The target is a YqcC family protein from Paraglaciecola.

Target sequence: MPRSYSEVEIQLEKLTENLQNTGLWSDKQPSQEAMASVVPFAVDTMPLENWLQFIFIPNMRELIKNKLPLPSKLKILPIAELSFVHVANKQFLLTNIRNIDELFDGELDE

Starting nanobody, numbered sequentially along the chain: QVQLQESGGGLVQPGGSLRLSCAASGTSLEFSVMGWYRQAPGKERELVASINGDGGTAYAESVEGRFTISRDNVKNTLYLQMNSLKPEDTAMYYCRDFFINSWGQGTQVTVSS

Computed backbone of the complex, before any changes:
Amino acid sequence: MPRSYSEVEIQLEKLTENLQNTGLWSDKQPSQEAMASVVPFAVDTMPLENWLQFIFIPNMRELIKNKLPLPSKLKILPIAELSFVHVANKQFLLTNIRNIDELFDGELDE
Amino acid sequence: QVQLQESGGGLVQPGGSLRLSCAASGTSLEFSVMGWYRQAPGKERELVASINGDGGTAYAESVEGRFTISRDNVKNTLYLQMNSLKPEDTAMYYCRDFFINSWGQGTQVTVSS
Repeated sequence: MPRSYSEVEIQLEKLTENLQNTGLWSDKQPSQEAMASVVPFAVDTMPLENWLQFIFIPNMRELIKNKLPLPSKLKILPIAELSFVHVANKQFLLTNIRNIDELFDGELDE
Repeated sequence: QVQLQESGGGLVQPGGSLRLSCAASGTSLEFSVMGWYRQAPGKERELVASINGDGGTAYAESVEGRFTISRDNVKNTLYLQMNSLKPEDTAMYYCRDFFINSWGQGTQVTVSS
């Protein structure tokens, strides 16, 4: 069985709060063309915080809702450290992203 | 540009088998959740099977025991082995990377006597 869906949902809720608290949460979805990016993290069409808000969080919640397998590995933290270098009060946000990556480390089974 | 390209569809008699492939250049199958969806005419797309990087899988009830999802991380290719095909399996089949918000053109599977 995958790592607990409830643990993941808690971290996604914290991620939403941290994006809001740092001023990175947007009221407006990126364009249809930007949302259609096939590049990892959509780095060619949107800033990382938009990918987190409009692609990562909703799709993770879809996996949870349908009881589908969760990712076995995530590596968001390295790009987040680069993307958020100038963000005020980023420490809670970066800690949250580290915790998310660690939930999906394949070496944590058992 | 990175694309998901489905192939392997065709016309087959009830009880037959097909193997679908999805070439995923640019996507790392190890780091993503991948899935096969299907859409019959006039119906919503529905999940058929999904697989994560560790081989964890889930299947729609209607295909469990008949379909097998698998991946080849070296070739970066997703597969769907479909056995004991039935007319209700007739649909356009799409592969999906859950962290990409776009779809390919799909591959048609038609099961007819």

All structures and outcomes here are computed predictions, not measurements.

## Mutant 1

Is the target predicted to be bound less tightly after V33P/R96P?

Result: Yes, far less tightly, so the starting design stays. Binder Val33 in CDR1 sits against target Leu63, Leu70 and Pro71, while binder Arg96 in CDR3 forms a salt bridge with target Glu62. The mutant cannot be placed reliably on the target. The prolines remove a charge and may distort the backbone, but their effects cannot be separated.

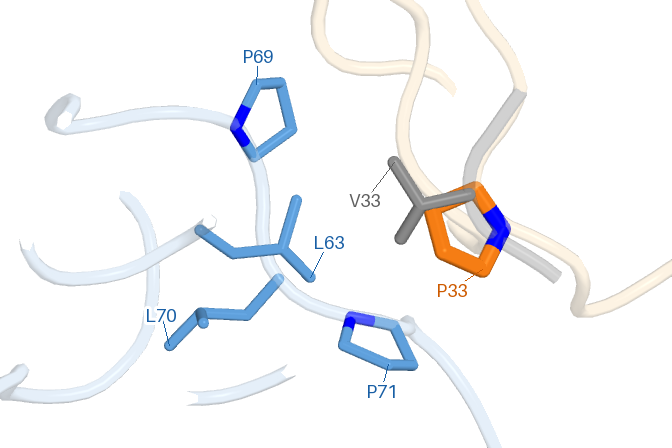
V33P laid onto the earlier design's pose, with the old side chain gray, the new one orange, and target Leu63, Pro69, Leu70 and Pro71 blue. Here and below, any dashes link polar atoms that lie close in one sampled model; the text follows the consensus of the predictions, so the two can differ.

## Mutant 2

Should N52Y/F98Y be considered a predicted gain-of-binding mutant?

Result: No, predicted binding falls sharply, and both mutations are dropped. Binder Asn52 in CDR2 touches target Pro69 and hydrogen-bonds to the target's Leu70 backbone. Binder Phe98 in CDR3 lies against target Leu63 and Leu68, its backbone bonded to target Asn59. No dependable binding arrangement emerges for the mutant, perhaps because the added bulk does not fit.

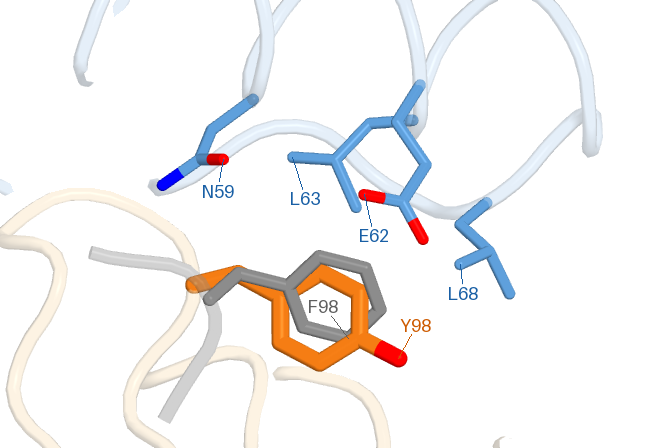
F98Y with target Asn59, Glu62, Leu63 and Leu68.

## Mutant 3

Would you expect D54E/F98Y to loosen the binder's hold?

Result: No, the modelled hold is about the same, and the starting design stays. In CDR2, binder Glu54 still touches target Ser72, adding a backbone hydrogen bond there and a salt bridge to target Arg3. Binder Tyr98 keeps the phenylalanine's contacts and also reaches target Glu62. Since Tyr98 is tolerated here, N52Y is the likelier cause of the previous loss.

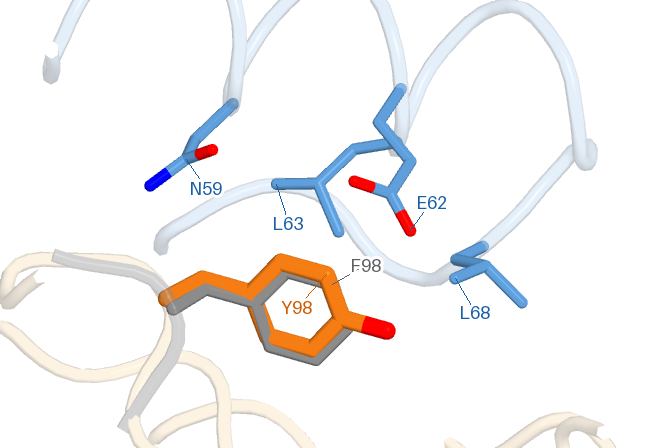
F98Y beside target Asn59, Glu62, Leu63 and Leu68.

## Mutant 4

Is S28L/N101Y expected to keep, gain or lose binding?

Result: It is expected to gain binding and becomes the best design so far. In CDR1, binder Leu28 reaches target Pro40, where serine had no lasting contact. In CDR3, binder Tyr101 spans target Met35 and Ile55, whereas asparagine met only the methionine. The backbones of binder Phe99 and Ile100 also gain hydrogen bonds to target Trp51 and Asn59, respectively. Covering more nonpolar surface plausibly helps, though neither mutation can be credited alone.

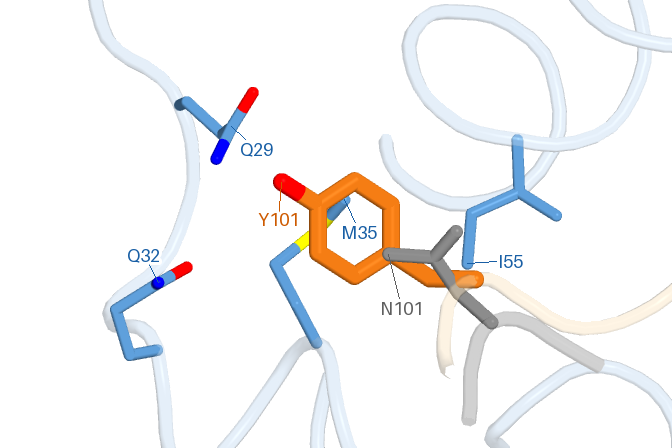
N101Y with target Gln29, Gln32, Met35 and Ile55.

## Mutant 5

Is the target predicted to be bound less tightly after G26L/G53Y/Y101F?

Result: Yes, less tightly, so these mutations are left behind. Binder Leu26 in CDR1 rests on target Val38, which glycine only grazed, and binder Tyr53 in CDR2 keeps the backbone hydrogen bond to target Ser72. However, binder Phe101 loses steady contact with target Met35 and Ile55, and binder Phe99 loses its bond to target Trp51. Either the missing hydroxyl or the bulk replacing the glycines could be responsible.

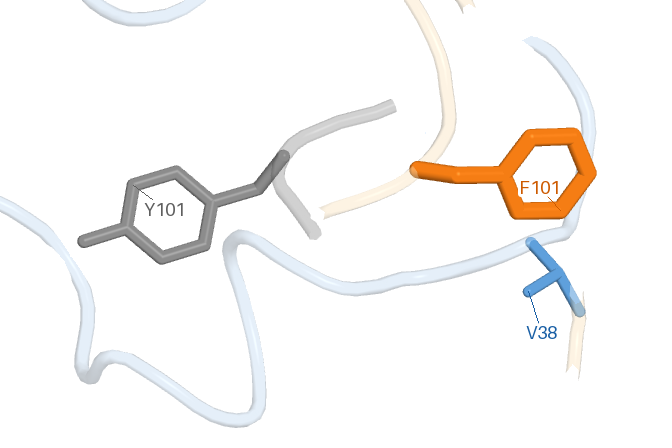
Y101F with target Val38, the old binder laid onto the new pose.

## Mutant 6

Should L29M/G56N count as a predicted gain-of-binding mutant?

Result: Yes, it gains predicted binding, and both mutations are carried forward. Binder position 29 in CDR1 has no persistent target contact as either leucine or methionine. Binder position 56 in CDR2 only brushes target Pro69, before and after. The contacts do not explain this gain.

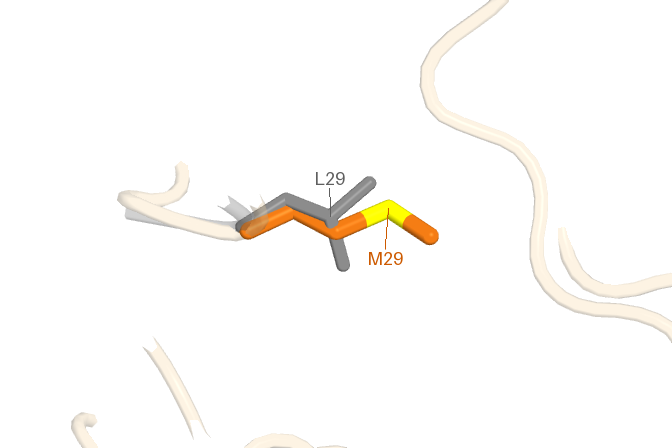
L29M, with no target residue close enough to be drawn.

## Mutant 7

Would you expect L28W/S50Y/S102I to loosen the binder's hold?

Result: Yes, the modelled hold loosens greatly, and mutant 6 remains the best design so far. In that design, the replaced residues touch the target faintly at most. Now binder Trp28 meets target Pro40 and Phe41, and binder Ile102 in CDR3 meets target Ala36 and Val38. Binder Tyr50 in CDR2 covers target Leu68 and Pro69, hydrogen-bonding to the latter's backbone. Yet binder Phe99 loses target Phe56, suggesting that the extra bulk disturbs the central fit.

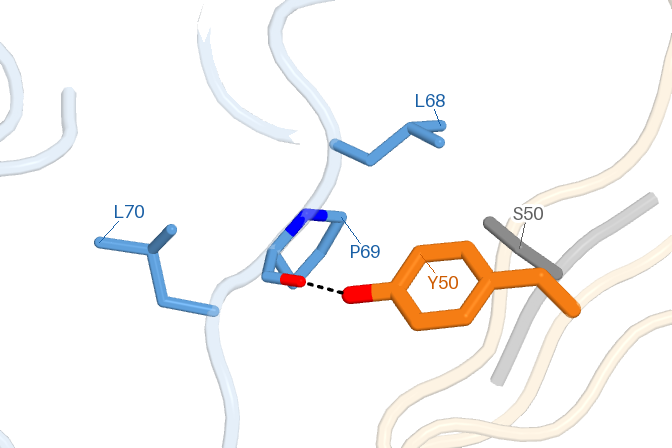
S50Y with target Leu68, Pro69 and Leu70.

## Mutant 8

Is V33P/F98L/I100Y expected to keep, gain or lose binding?

Result: It is expected to lose heavily and is set aside. The binder shifts on the target, with its Pro33 touching target Pro69 in place of Leu63. Binder Leu98 also meets target Pro69, giving up the phenylalanine's contacts with target Asn59, Glu62 and Leu63. Binder Tyr100 keeps target Val38 but lacks the backbone bond to target Asn59. Together, the mutations appear to loosen the binder from this target helix.

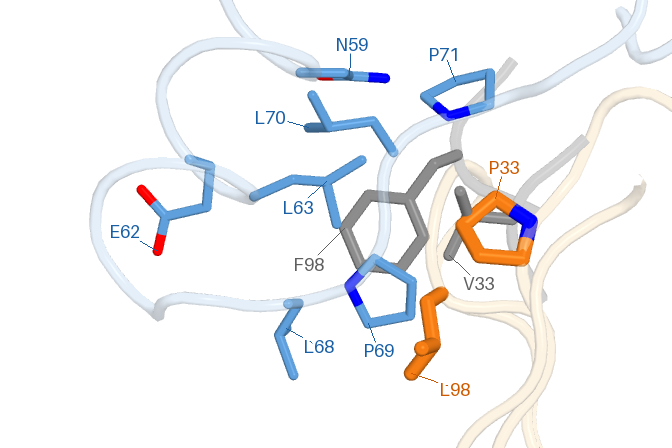
V33P/F98L with target Asn59, Glu62, Leu63 and Leu68 through Pro71.

## Mutant 9

Is the target predicted to be bound less tightly after S50N/N52E/I100L?

Result: Yes, far less tightly, and nothing is kept. Binder Asn50 makes firmer contact with target Pro69, but binder Glu52 trades the asparagine's hold on target Pro69 and Leu70 for a hydrogen bond to the target's Ser72 backbone. Binder Leu100 keeps its backbone bond to target Asn59 but loses target Val38. As in mutant 2, replacing binder Asn52 may be costly, since its short amide suits bonding to a nearby backbone.

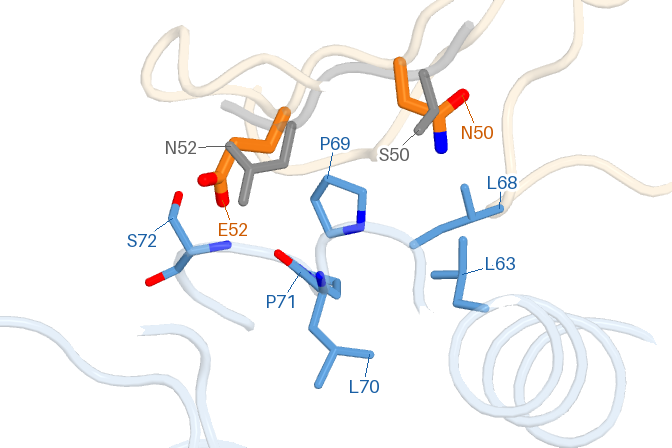
S50N/N52E with target Leu63 and Leu68 through Ser72.

## Mutant 10

Should G53R/D54N be considered a predicted gain-of-binding mutant?

Result: No, predicted binding drops steeply, and the pair is discarded. Binder Arg53 skims target Ser72 and binder Asn54 rests against it, much as before. Elsewhere, binder Glu30 gains a salt bridge to target Lys73, but binder Phe31 and Val33 lose target Lys73 and Leu70, respectively, and binder Phe99 loses its bond to target Trp51. Altered charge or flexibility in CDR2 may be acting indirectly.

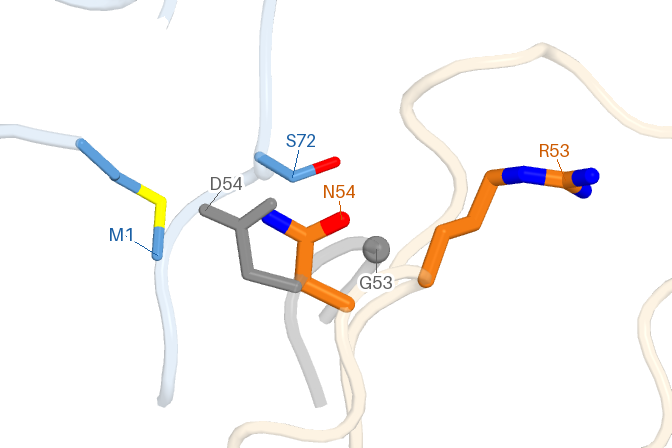
G53R/D54N with target Met1 and Ser72.

## Mutant 11

Would you expect G26A/Y101F to loosen the binder's hold?

Result: No, the computed hold is essentially unchanged, and mutant 6 stays. Binder Ala26 gives up only a glancing contact with target Val38. Binder Phe101 covers target Met35 and Ile55 just as tyrosine does, suggesting that the ring matters more than the hydroxyl. The loss in mutant 5 therefore probably involves G26L or G53Y.

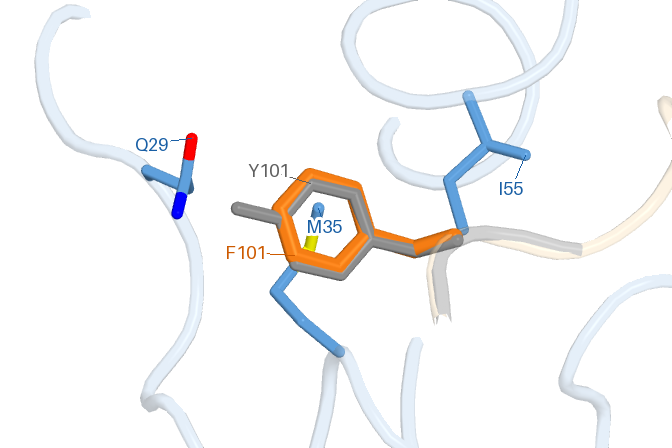
Y101F with target Gln29, Met35 and Ile55.

## Mutant 12

Is F31L/I100N expected to keep, gain or lose binding?

Result: A large loss is expected, so neither mutation is kept. Binder Leu31 in CDR1 still touches target Lys73 but lacks the phenylalanine's backbone hydrogen bond with target Ser72. Binder Ile100 leans on target Val38 and bonds through its backbone to target Asn59, whereas asparagine merely grazes the target loop from Ser37 to Phe41. A polar amide probably suits this largely nonpolar patch poorly, though F31L may contribute.

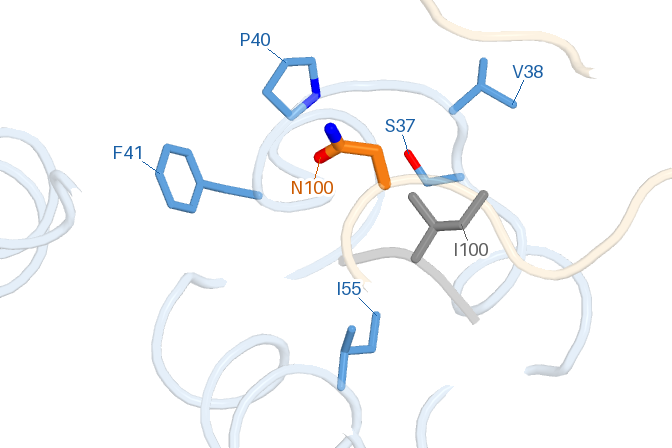
I100N with target Ser37, Val38, Pro40, Phe41 and Ile55.

## Mutant 13

Is the target predicted to be bound less tightly after G26W/F99V?

Result: Yes, far less tightly, and the mutant is dropped. Binder Phe99 nestles among target Trp51, Phe56, Met60, Pro71 and Leu74. Valine hardly reaches this hydrophobic pocket, and the backbone hydrogen bonds at binder positions 99 and 100 disappear. Binder Trp26 does gain firmer contact with target Val38. An underfilled pocket is the likeliest explanation, although F99V is not tested alone.

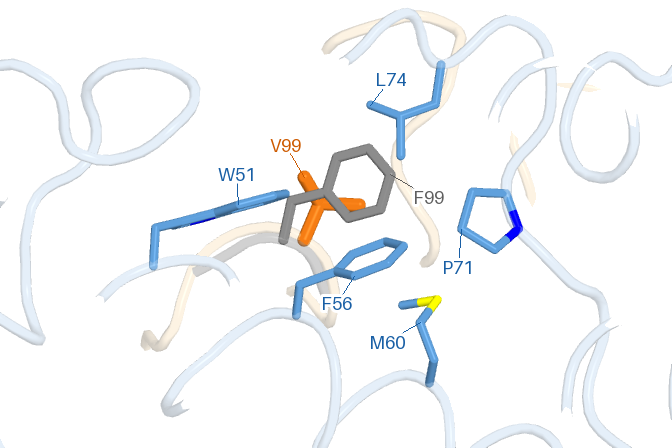
F99V with target Trp51, Phe56, Met60, Pro71 and Leu74.

## Mutant 14

Should A58S/F98R count as a predicted gain-of-binding mutant?

Result: No, it shows a large predicted loss and is not kept. Binder Ser58 in CDR2 touches target Pro69 as alanine does. Binder Arg98 still lies against target Glu62 and Leu63, but forms no salt bridge and loses the backbone bond to target Asn59. Hydrogen bonds from binder Tyr37 to target Glu62 and from binder Arg96 to target Asn59 also vanish. A flexible, charged side chain may unsettle a network that an aromatic ring supports.

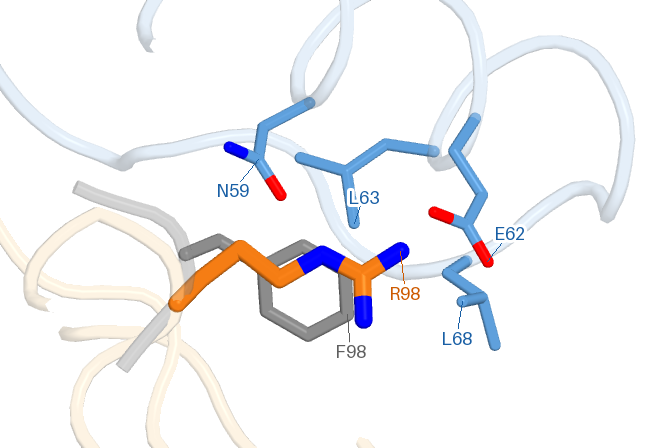
F98R with target Asn59, Glu62, Leu63 and Leu68.

## Mutant 15

Would you expect T27G/S50I/T57Q to loosen the binder's hold?

Result: No, the modelled hold tightens, making this the best design so far. Binder Ile50 settles onto target Leu68 and Pro69, which serine scarcely reached. Binder Gly27 in CDR1 gives up a faint contact with target Val38, and binder Gln57 in CDR2 only brushes target Pro69, as threonine did. The new hydrophobic packing may outweigh losses elsewhere, including binder Tyr37's hydrogen bond to target Glu62, but the gain belongs to the three mutations together.

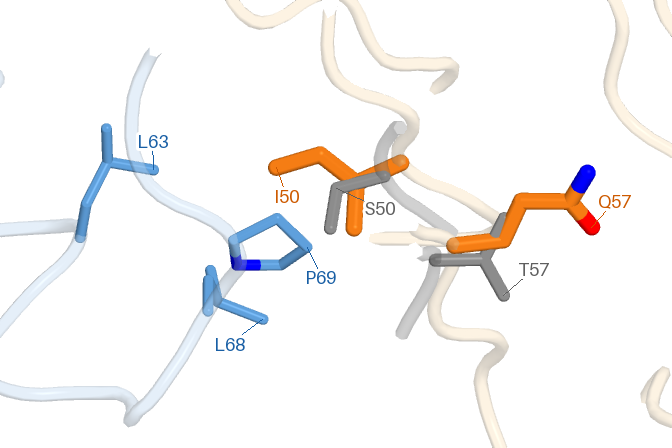
S50I/T57Q with target Leu63, Leu68 and Pro69.

## Mutant 16

Is V33I/G53P/S102A expected to keep, gain or lose binding?

Result: It is expected to lose heavily, and mutant 15 stays. Binder Val33 fits against target Leu63, Leu70 and Pro71, while binder Gly53 and Ser102 make only marginal contacts. The mutant's placement is too uncertain to show new contacts. Isoleucine might crowd the valine's site, or proline might force CDR2 into an unsuitable shape.

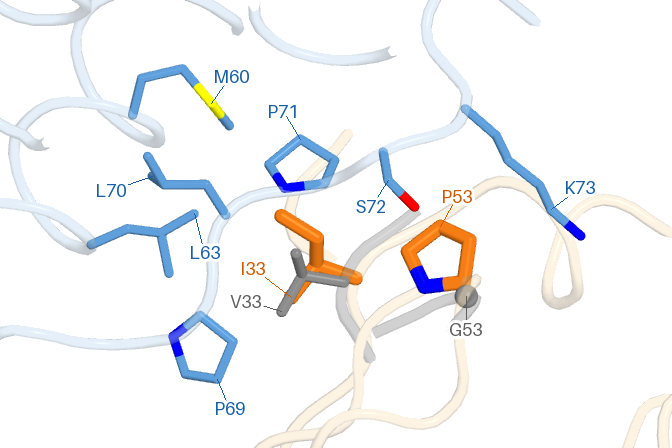
V33I/G53P with target Met60, Leu63 and Pro69 through Lys73.

## Mutant 17

Is the target predicted to be bound less tightly after I50S/Y101N?

Result: Yes, far less tightly, so both reversions to the starting residues are rejected. Binder Ser50 all but loses target Leu68 and Pro69, and binder Asn101 keeps target Met35 but loses Ile55. The bond from binder Tyr37 to target Glu62 returns without making up the difference. This supports a role for hydrophobic packing at one or both positions.

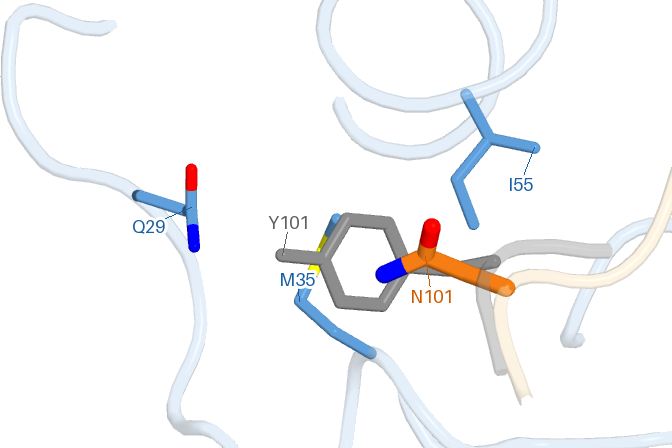
Y101N with target Gln29, Met35 and Ile55.

## Mutant 18

Should I50Y/D54E/Q57R be considered a predicted gain-of-binding mutant?

Result: No, predicted binding is much weaker, and the mutations are dropped. Binder Tyr50 keeps target Leu68 and Pro69, adding target Leu63 and a hydrogen bond to the target's Pro69 backbone, but binder Val33 loses target Leu70. Binder Glu54 stays on target Ser72, while binder Arg57 loses the glutamine's faint contact. With D54E tolerated in mutant 3 and Tyr50 also present in mutant 7, an oversized ring is a reasonable suspect, though Q57R may contribute.

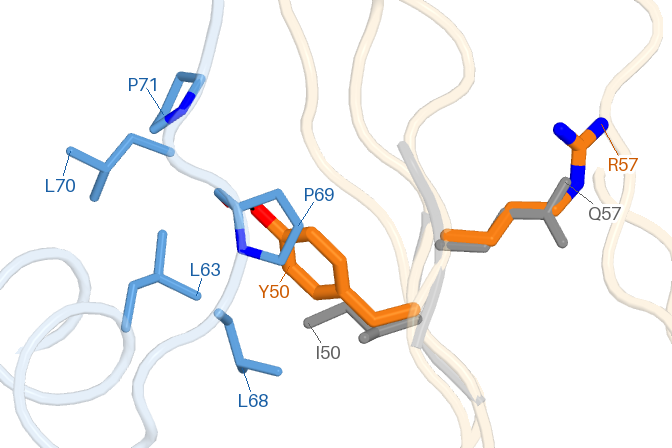
I50Y/Q57R with target Leu63 and Leu68 through Pro71.

## What the predictions favor

The best design overall is mutant 15, which carries T27G/S28L/L29M/S50I/G56N/T57Q/N101Y and is predicted to bind far better than the starting nanobody, with a confidently modelled interface.

Final sequence: QVQLQESGGGLVQPGGSLRLSCAASGGLMEFSVMGWYRQAPGKERELVAIINGDGNQAYAESVEGRFTISRDNVKNTLYLQMNSLKPEDTAMYYCRDFFIYSWGQGTQVTVSS

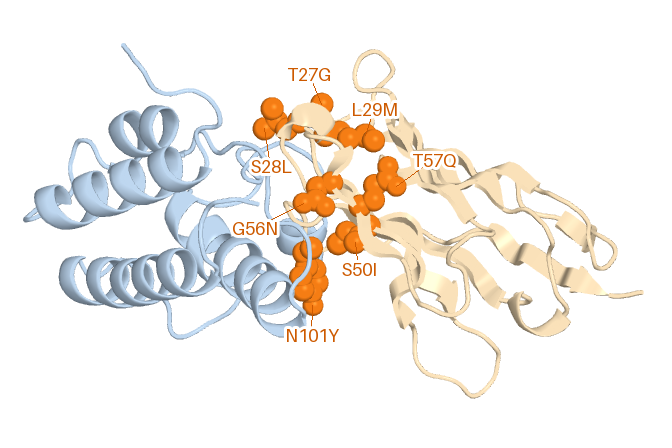
The whole final complex, with the target pale blue, the binder pale orange and the side chains that differ from the start as orange spheres.

The predictions favor a largely hydrophobic CDR3 secured by backbone hydrogen bonds. Binder Phe99 fills the pocket formed by target Trp51, Phe56, Pro71 and Leu74, and binder Ile100 covers target Val38. Phenylalanine or tyrosine suits both binder position 98, against target Leu63, and binder position 101, against target Met35 and Ile55. Binder Arg96 supplies the charge partner for target Glu62.

Along the target loop from Leu68 to Lys73, the favored binder residues are mostly compact: Val33 and Ile50 for nonpolar packing, and Asn52 for a hydrogen bond to the target backbone. Binder Phe31 lies against target Lys73, while binder Leu28 can reach target Pro40 on another loop.

Because the mutations come in groups, what to avoid is inferred. On the binder, the predictions argue against proline at 33, tyrosine at 50, replacing Asn52 or Gly53, losing the aromatic rings at 98, 99 or 101, and a polar residue at 100. Added contacts alone are not enough, and the favored designs extend nonpolar packing while leaving CDR3 seated.